The surface this nanobody covers is a helical patch of a TolC family protein from Francisella tularensis, with aromatic, aliphatic and polar side chains lying close together. All structures and binding changes here come from a computational model judging predicted interfaces, not from measurement.

Target sequence: IYAKDEQTIITDTITAYFELLRAEQALKFQFANEAWNKKLYLTQKYQYNSGMVSYADFKTTAAQYRQAIADRVNAQRNFINAK

Starting binder: QVQLVESGGGLVQAGDSLRLSCAASGRTFSSYAMGWFRQALGKEREFVAVINKGGGYTYYTDSVKGRFTISRDNAKNTVYLQMNSLKPEDTAVYYCARSRSASNQLYIDSSGYAYWGQGTQVTVSS

Computed backbone of the complex, before any changes:
Amino acid sequence: IYAKDEQTIITDTITAYFELLRAEQALKFQFANEAWNKKLYLTQKYQYNSGMVSYADFKTTAAQYRQAIADRVNAQRNFINAK
Amino acid sequence: QVQLVESGGGLVQAGDSLRLSCAASGRTFSSYAMGWFRQALGKEREFVAVINKGGGYTYYTDSVKGRFTISRDNAKNTVYLQMNSLKPEDTAVYYCARSRSASNQLYIDSSGYAYWGQGTQVTVSS
Repeated sequence: IYAKDEQTIITDTITAYFELLRAEQALKFQFANEAWNKKLYLTQKYQYNSGMVSYADFKTTAAQYRQAIADRVNAQRNFINAK
Repeated sequence: QVQLVESGGGLVQAGDSLRLSCAASGRTFSSYAMGWFRQALGKEREFVAVINKGGGYTYYTDSVKGRFTISRDNAKNTVYLQMNSLKPEDTAVYYCARSRSASNQLYIDSSGYAYWGQGTQVTVSS
């Protein structure tokens, strides 16, 4: 019983450490993904203003950039909470 | 029904190169992001690389950056993983996967992928 409780504490600590590593990797990726979606958004905004892409295509890209920002914010919160 | 078939694995020595291929069935390949994952014996499946549907954006796990290159040929419904400067630590079963949804969103977690190949073994001896 005592050995099981100690083993559970060790397991929980190891699990928390790996969860922190996963949260850090997720945050790093979400920053990169946001940067990519920002570039795509700015490119399509220019193309839309120049008549090269439809409003529907531009609106879709804008929504994807907004989603990427939200995903990065959520990943930041998750990383802070995992600390 | 989407089927993914990996090929190109094998036994090589450290420092060698291999190119993995993943052939996809179905007509909508070009609408989806594709990823490579790997699973070493006794370990959980881990992310290796992802490429967006148009091929213009790629992302890699840190341990393979500069050595591995993901690419795709939408006309052939095929995604590739060029693996250079192979290390024994790269020994694993390599899986290709297709994203769950047709979007520009990319995922480094396996939960973002709905279809998986059966895998191809890569073994790197020292």

Residues are numbered sequentially along each chain, not by an antibody scheme. Every change is to the binder, and each variant builds on the best design so far.

Q: The starting design has no reliable placement on the target, so Q105 in CDR3 has no known partners. Is the Q105Y variant a poorer binder?

A: Yes, it is predicted to be poorer. Its placement is also uncertain, so contacts offer no explanation.

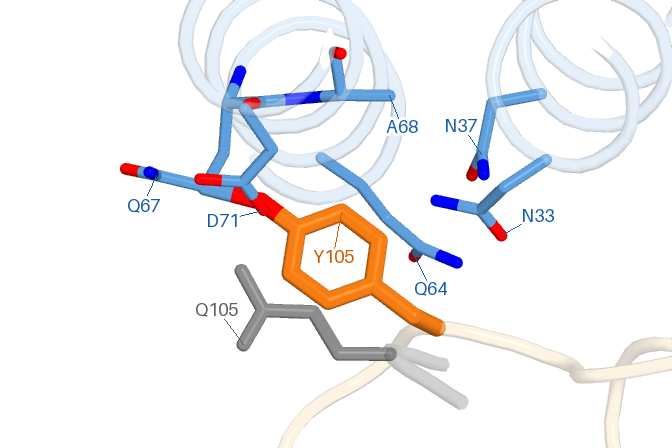
Q105Y near target N33, Q64, Q67 and D71, with the old side chain gray, the new one orange and target residues blue. The close-ups each come from a single predicted structure, whose polar contacts are dashed; some don't hold up in repeat predictions, and the text doesn't count them.

Q: Y59 in CDR2 also has no assignable contacts. Would you expect Y59F to help the binder engage the target?

A: No, predicted engagement seems unaffected. Removing this hydroxyl leaves the placement unresolved, and the starting design stays.

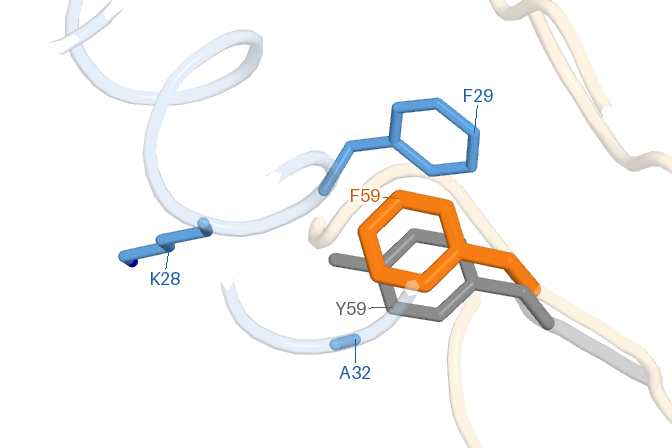
Y59F near target K28, F29 and A32.

Q: The contacts of nearby Y57 are equally uncertain. If Y57F were the only difference, would binding remain the same?

A: No, it is predicted to increase, and Y57F is kept. The binder now settles into a defined position, with F57 against target F29, A32, N33 and W36. This largely nonpolar site probably favors a ring with no hydroxyl to bury.

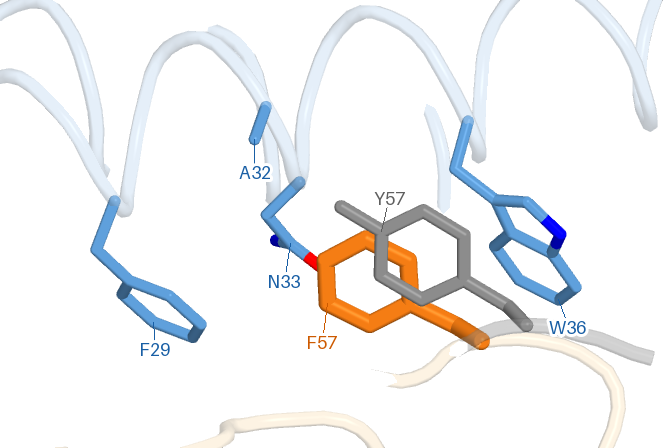
Y57F with target F29, A32, N33 and W36.

Q: Binder Y59 now rests on target F29 and A32. Is the Y59F variant a poorer binder than the best design so far?

A: No, it is modelled as better, and is carried forward. F59 also reaches target K28, and framework T61 gains a hydrogen bond to target Q25. The plain ring may fit closer to the helix, a benefit that apparently needs F57 in place.

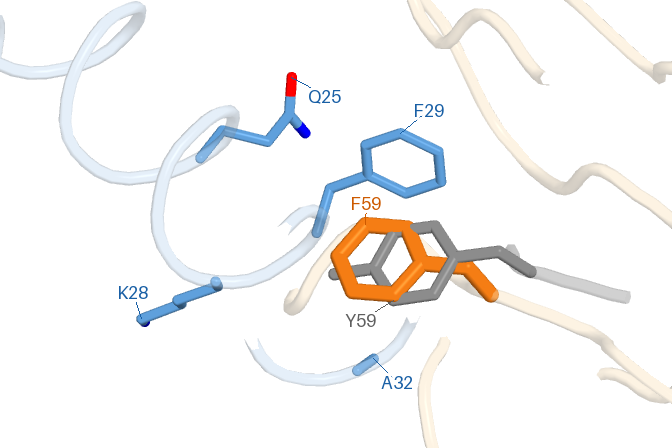
Y59F with target Q25, K28, F29 and A32.

Q: Binder F59 contacts target K28, F29 and A32, while N104 in CDR3 hydrogen-bonds to target Q64. Would you expect F59Y with N104L to help?

A: No, the pair should hinder engagement, by the model's estimate. Y59 loses K28, and L104 leans on Q64 without bonding. The binder's G56 backbone gains a hydrogen bond to target W36, but T61 loses its bond to Q25. Either change could be responsible.

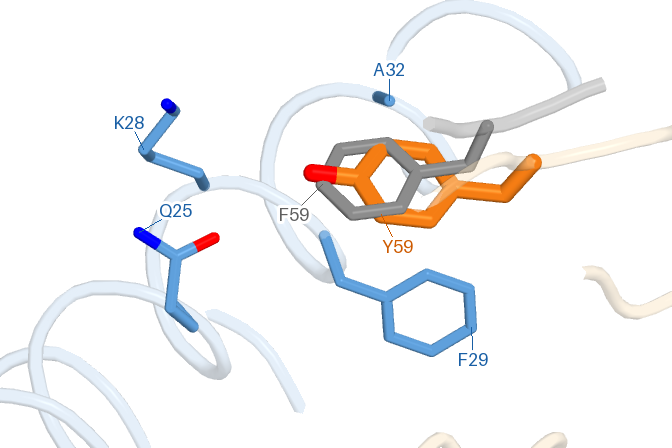
F59Y with target Q25, K28, F29 and A32.

Q: Binder F57 lies against target F29, A32, N33 and W36. With F57E as the only difference, would binding remain the same?

A: No, predicted binding falls sharply, and the binder can no longer be placed reliably. Burying a charge where the ring sat is probably costly.

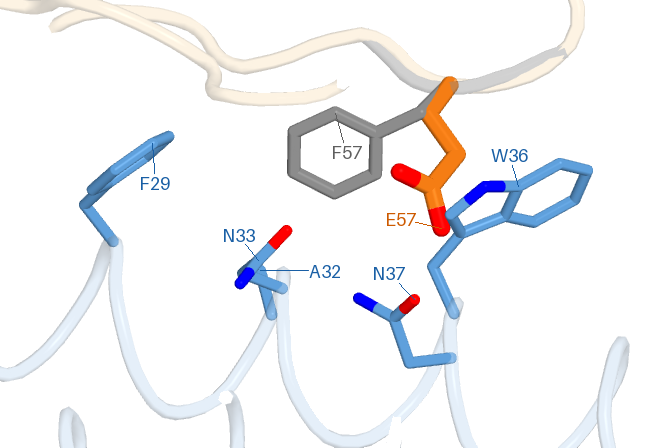
F57E laid onto the earlier design's pose, near target F29, A32, N33 and W36.

Q: Return to binder F59, on target K28, F29 and A32, and N104, bonded to Q64. Is the F59Y plus N104G variant a poorer binder?

A: Yes, it is computed to be poorer. G104 makes no lasting contact, Y59 loses K28, and the G56 bond again appears as the T61 bond goes. Those shared shifts plausibly follow F59Y, so the value of N104 itself remains unclear.

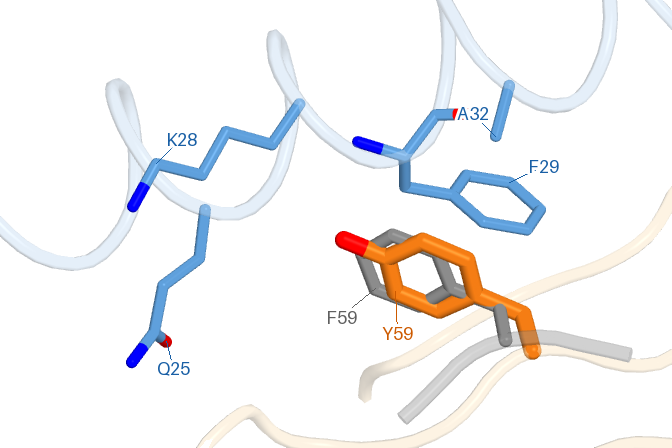
F59Y with target Q25, K28, F29 and A32.

Q: Would you expect F57Q, which puts a neutral amide in place of the ring touching target F29, A32, N33 and W36, to help?

A: No, it is predicted to hinder engagement greatly, leaving the docking uncertain. Charge is therefore unlikely to be the whole problem with glutamate, since both side chains lack the nonpolar ring.

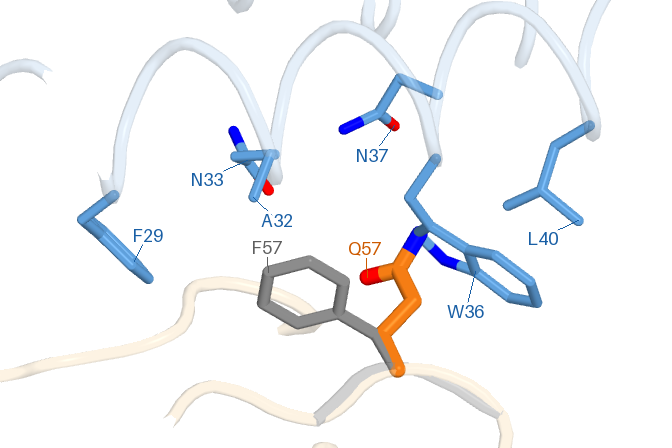
F57Q laid onto the earlier design's pose, near target F29, A32, N33 and W36.

Q: I108 in CDR3 sits on target Q25, A26 and F29. If I108Y were the only difference, would binding remain the same?

A: Yes, predicted binding is about the same, so I108 stays. Tyrosine covers the same residues, suggesting room for another bulky side chain. Binder D62 gains packing and hydrogen bonds with Q25, while F57 loses F29.

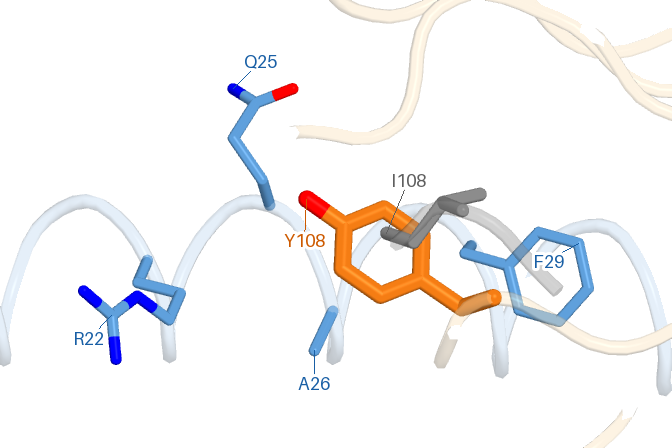
I108Y with target Q25, A26 and F29.

Q: Binder F57 and F59 together cover target K28, F29, A32, N33 and W36. Is the F57W plus F59N variant a poorer binder?

A: Yes, far poorer in the model, with no dependable placement. Tryptophan may be too large, or asparagine too small and polar, but their effects cannot be separated.

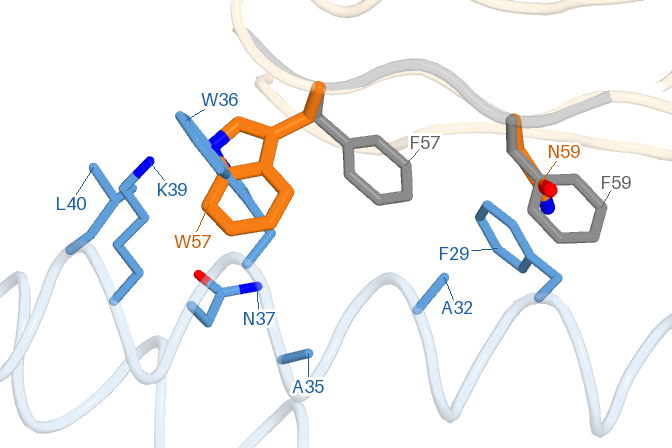
F57W and F59N laid onto the earlier design's pose, near target F29, A32 and W36.

Q: L106 in CDR3 touches target F29, as does F57, which also meets A32, N33 and W36. Would you expect F57P with L106I to help?

A: No, the prediction is much weaker engagement and an unsettled position. Proline removes the aromatic ring and constrains the backbone, which could suffice, though L106I may contribute.

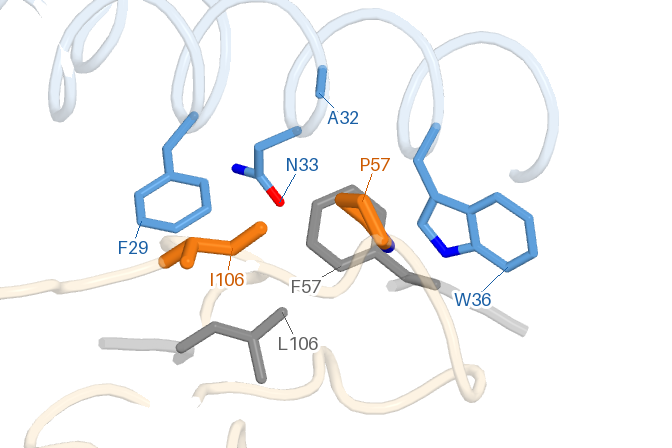
F57P and L106I near target F29, A32, N33 and W36.

Q: N52 in CDR2 only grazes target W36. If N52Y were the only difference, would binding remain the same?

A: No, computed binding increases, and N52Y is kept. Y52 lies against target W36 and L40, and binder N104 now reaches L40 too. Covering this hydrophobic surface apparently outweighs F57 slipping away from F29 and N33.

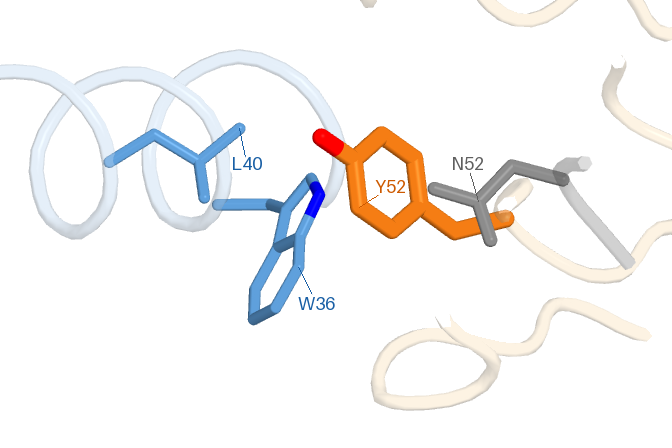
N52Y with target W36 and L40.

Q: Binder F57 now touches target A32 and W36, and F59 still meets K28, F29 and A32. Is the F57N plus F59Y variant a poorer binder?

A: Yes, it is predicted to be much poorer, and its placement becomes unreliable. Both changes add polarity to a nonpolar contact, and Y52 does not appear to compensate.

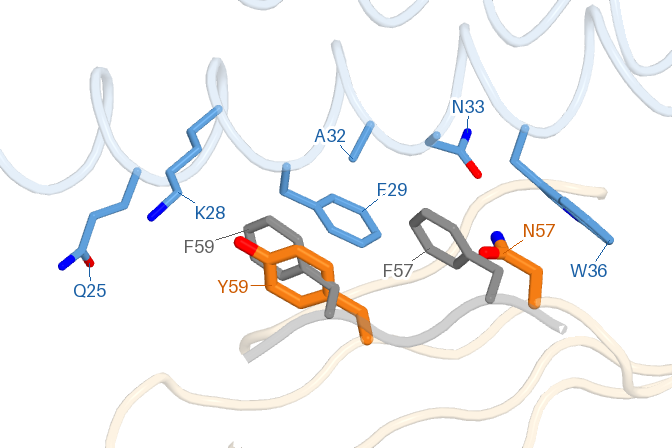
F57N and F59Y near target K28, F29, A32 and W36.

Q: Binder Q105 lightly brushes target N33, Q67 and D71. Would you expect Q105Y to help in this setting?

A: No, it should hinder engagement severely, according to the model. Yet Y105 rests on target Q67 and A68 and hydrogen-bonds to D71. These added contacts do not explain the loss.

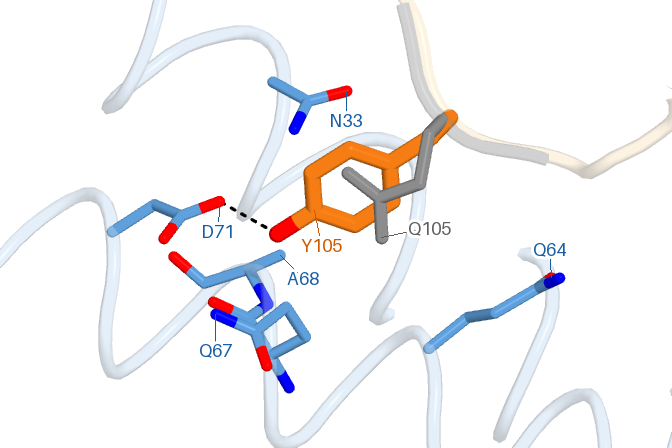
Q105Y with target Q67, A68 and D71.

Q: Binder Y52 covers target W36 and L40, and F59 covers K28, F29 and A32. With Y52I and F59H as the only differences, would binding remain the same?

A: No, a large decrease is predicted, with no clear docking position. Isoleucine offers less reach and histidine more polarity, and either could loosen the packing.

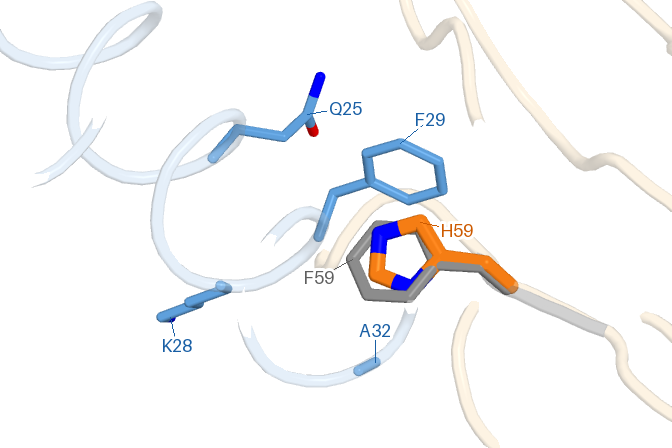
F59H laid onto the earlier design's pose, near target K28, F29 and A32.

Q: Binder I108 still spans target Q25, A26 and F29. Is the I108T variant a poorer binder?

A: Yes, far poorer by prediction. T108 retains only F29. Since tyrosine is tolerated, this position probably needs enough bulk to span the site.

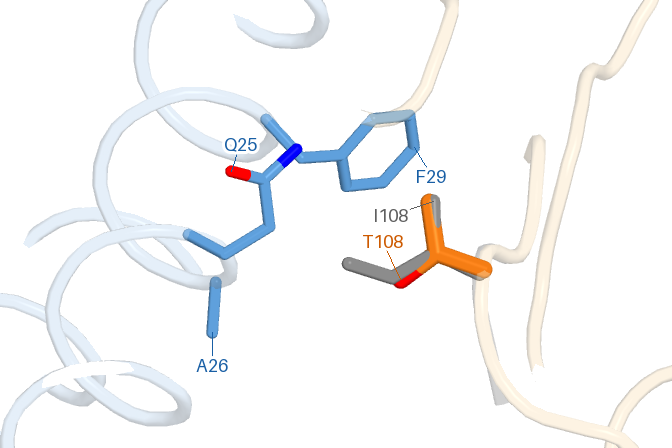
I108T with target Q25, A26 and F29.

Q: In CDR3, Q105 skims target N33, Q67 and D71, and Y107 just reaches F29. Would you expect Q105Y with Y107S to help?

A: Yes, the pair is predicted to help, and both changes are kept. Y105 only brushes target Q64, S107 hardly meets F29, and binder F57 regains its packing on F29. Because Q105Y alone fares badly, the small serine may let the loop accommodate tyrosine differently. Y107S is untested alone, and such light contacts explain little.

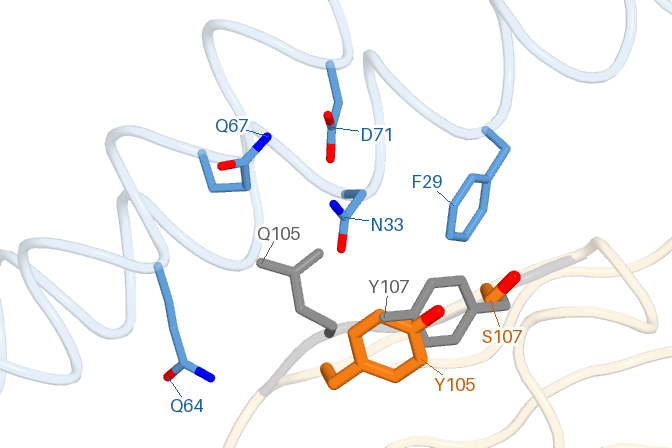
Q105Y and Y107S near target F29, N33, Q64, Q67 and D71.

This last variant is the best overall. It carries N52Y, Y57F, Y59F, Q105Y and Y107S, and is predicted to bind far better than the start, with a confidently modelled interface.

Final binder: QVQLVESGGGLVQAGDSLRLSCAASGRTFSSYAMGWFRQALGKEREFVAVIYKGGGFTFYTDSVKGRFTISRDNAKNTVYLQMNSLKPEDTAVYYCARSRSASNYLSIDSSGYAYWGQGTQVTVSS

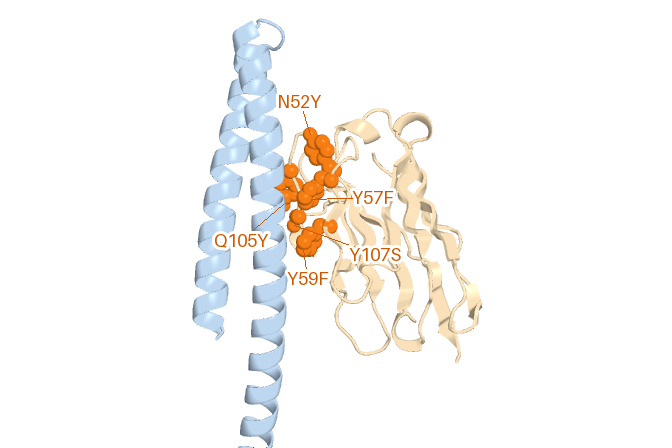
The final complex, with the target pale blue, the binder pale orange and side chains that differ from the start as orange spheres.

The predictions favor a binder that covers the target's F29, A32, W36 and L40 with rings and other nonpolar side chains. In CDR2, that means phenylalanine at 57 and 59, and tyrosine at 52 to reach W36 and L40. In CDR3, L106 rests on F29, and 108 needs a bulky residue such as isoleucine or tyrosine.

Polar contacts border this core. Binder T61 hydrogen-bonds to target Q25, D62 forms a salt bridge with K28, and S103 and N104 hydrogen-bond to Q64, although none is tested in isolation.

The predictions argue against polar or charged side chains at 57, tyrosine at 59, a small polar residue at 108, and tyrosine at 105 without the accompanying serine at 107.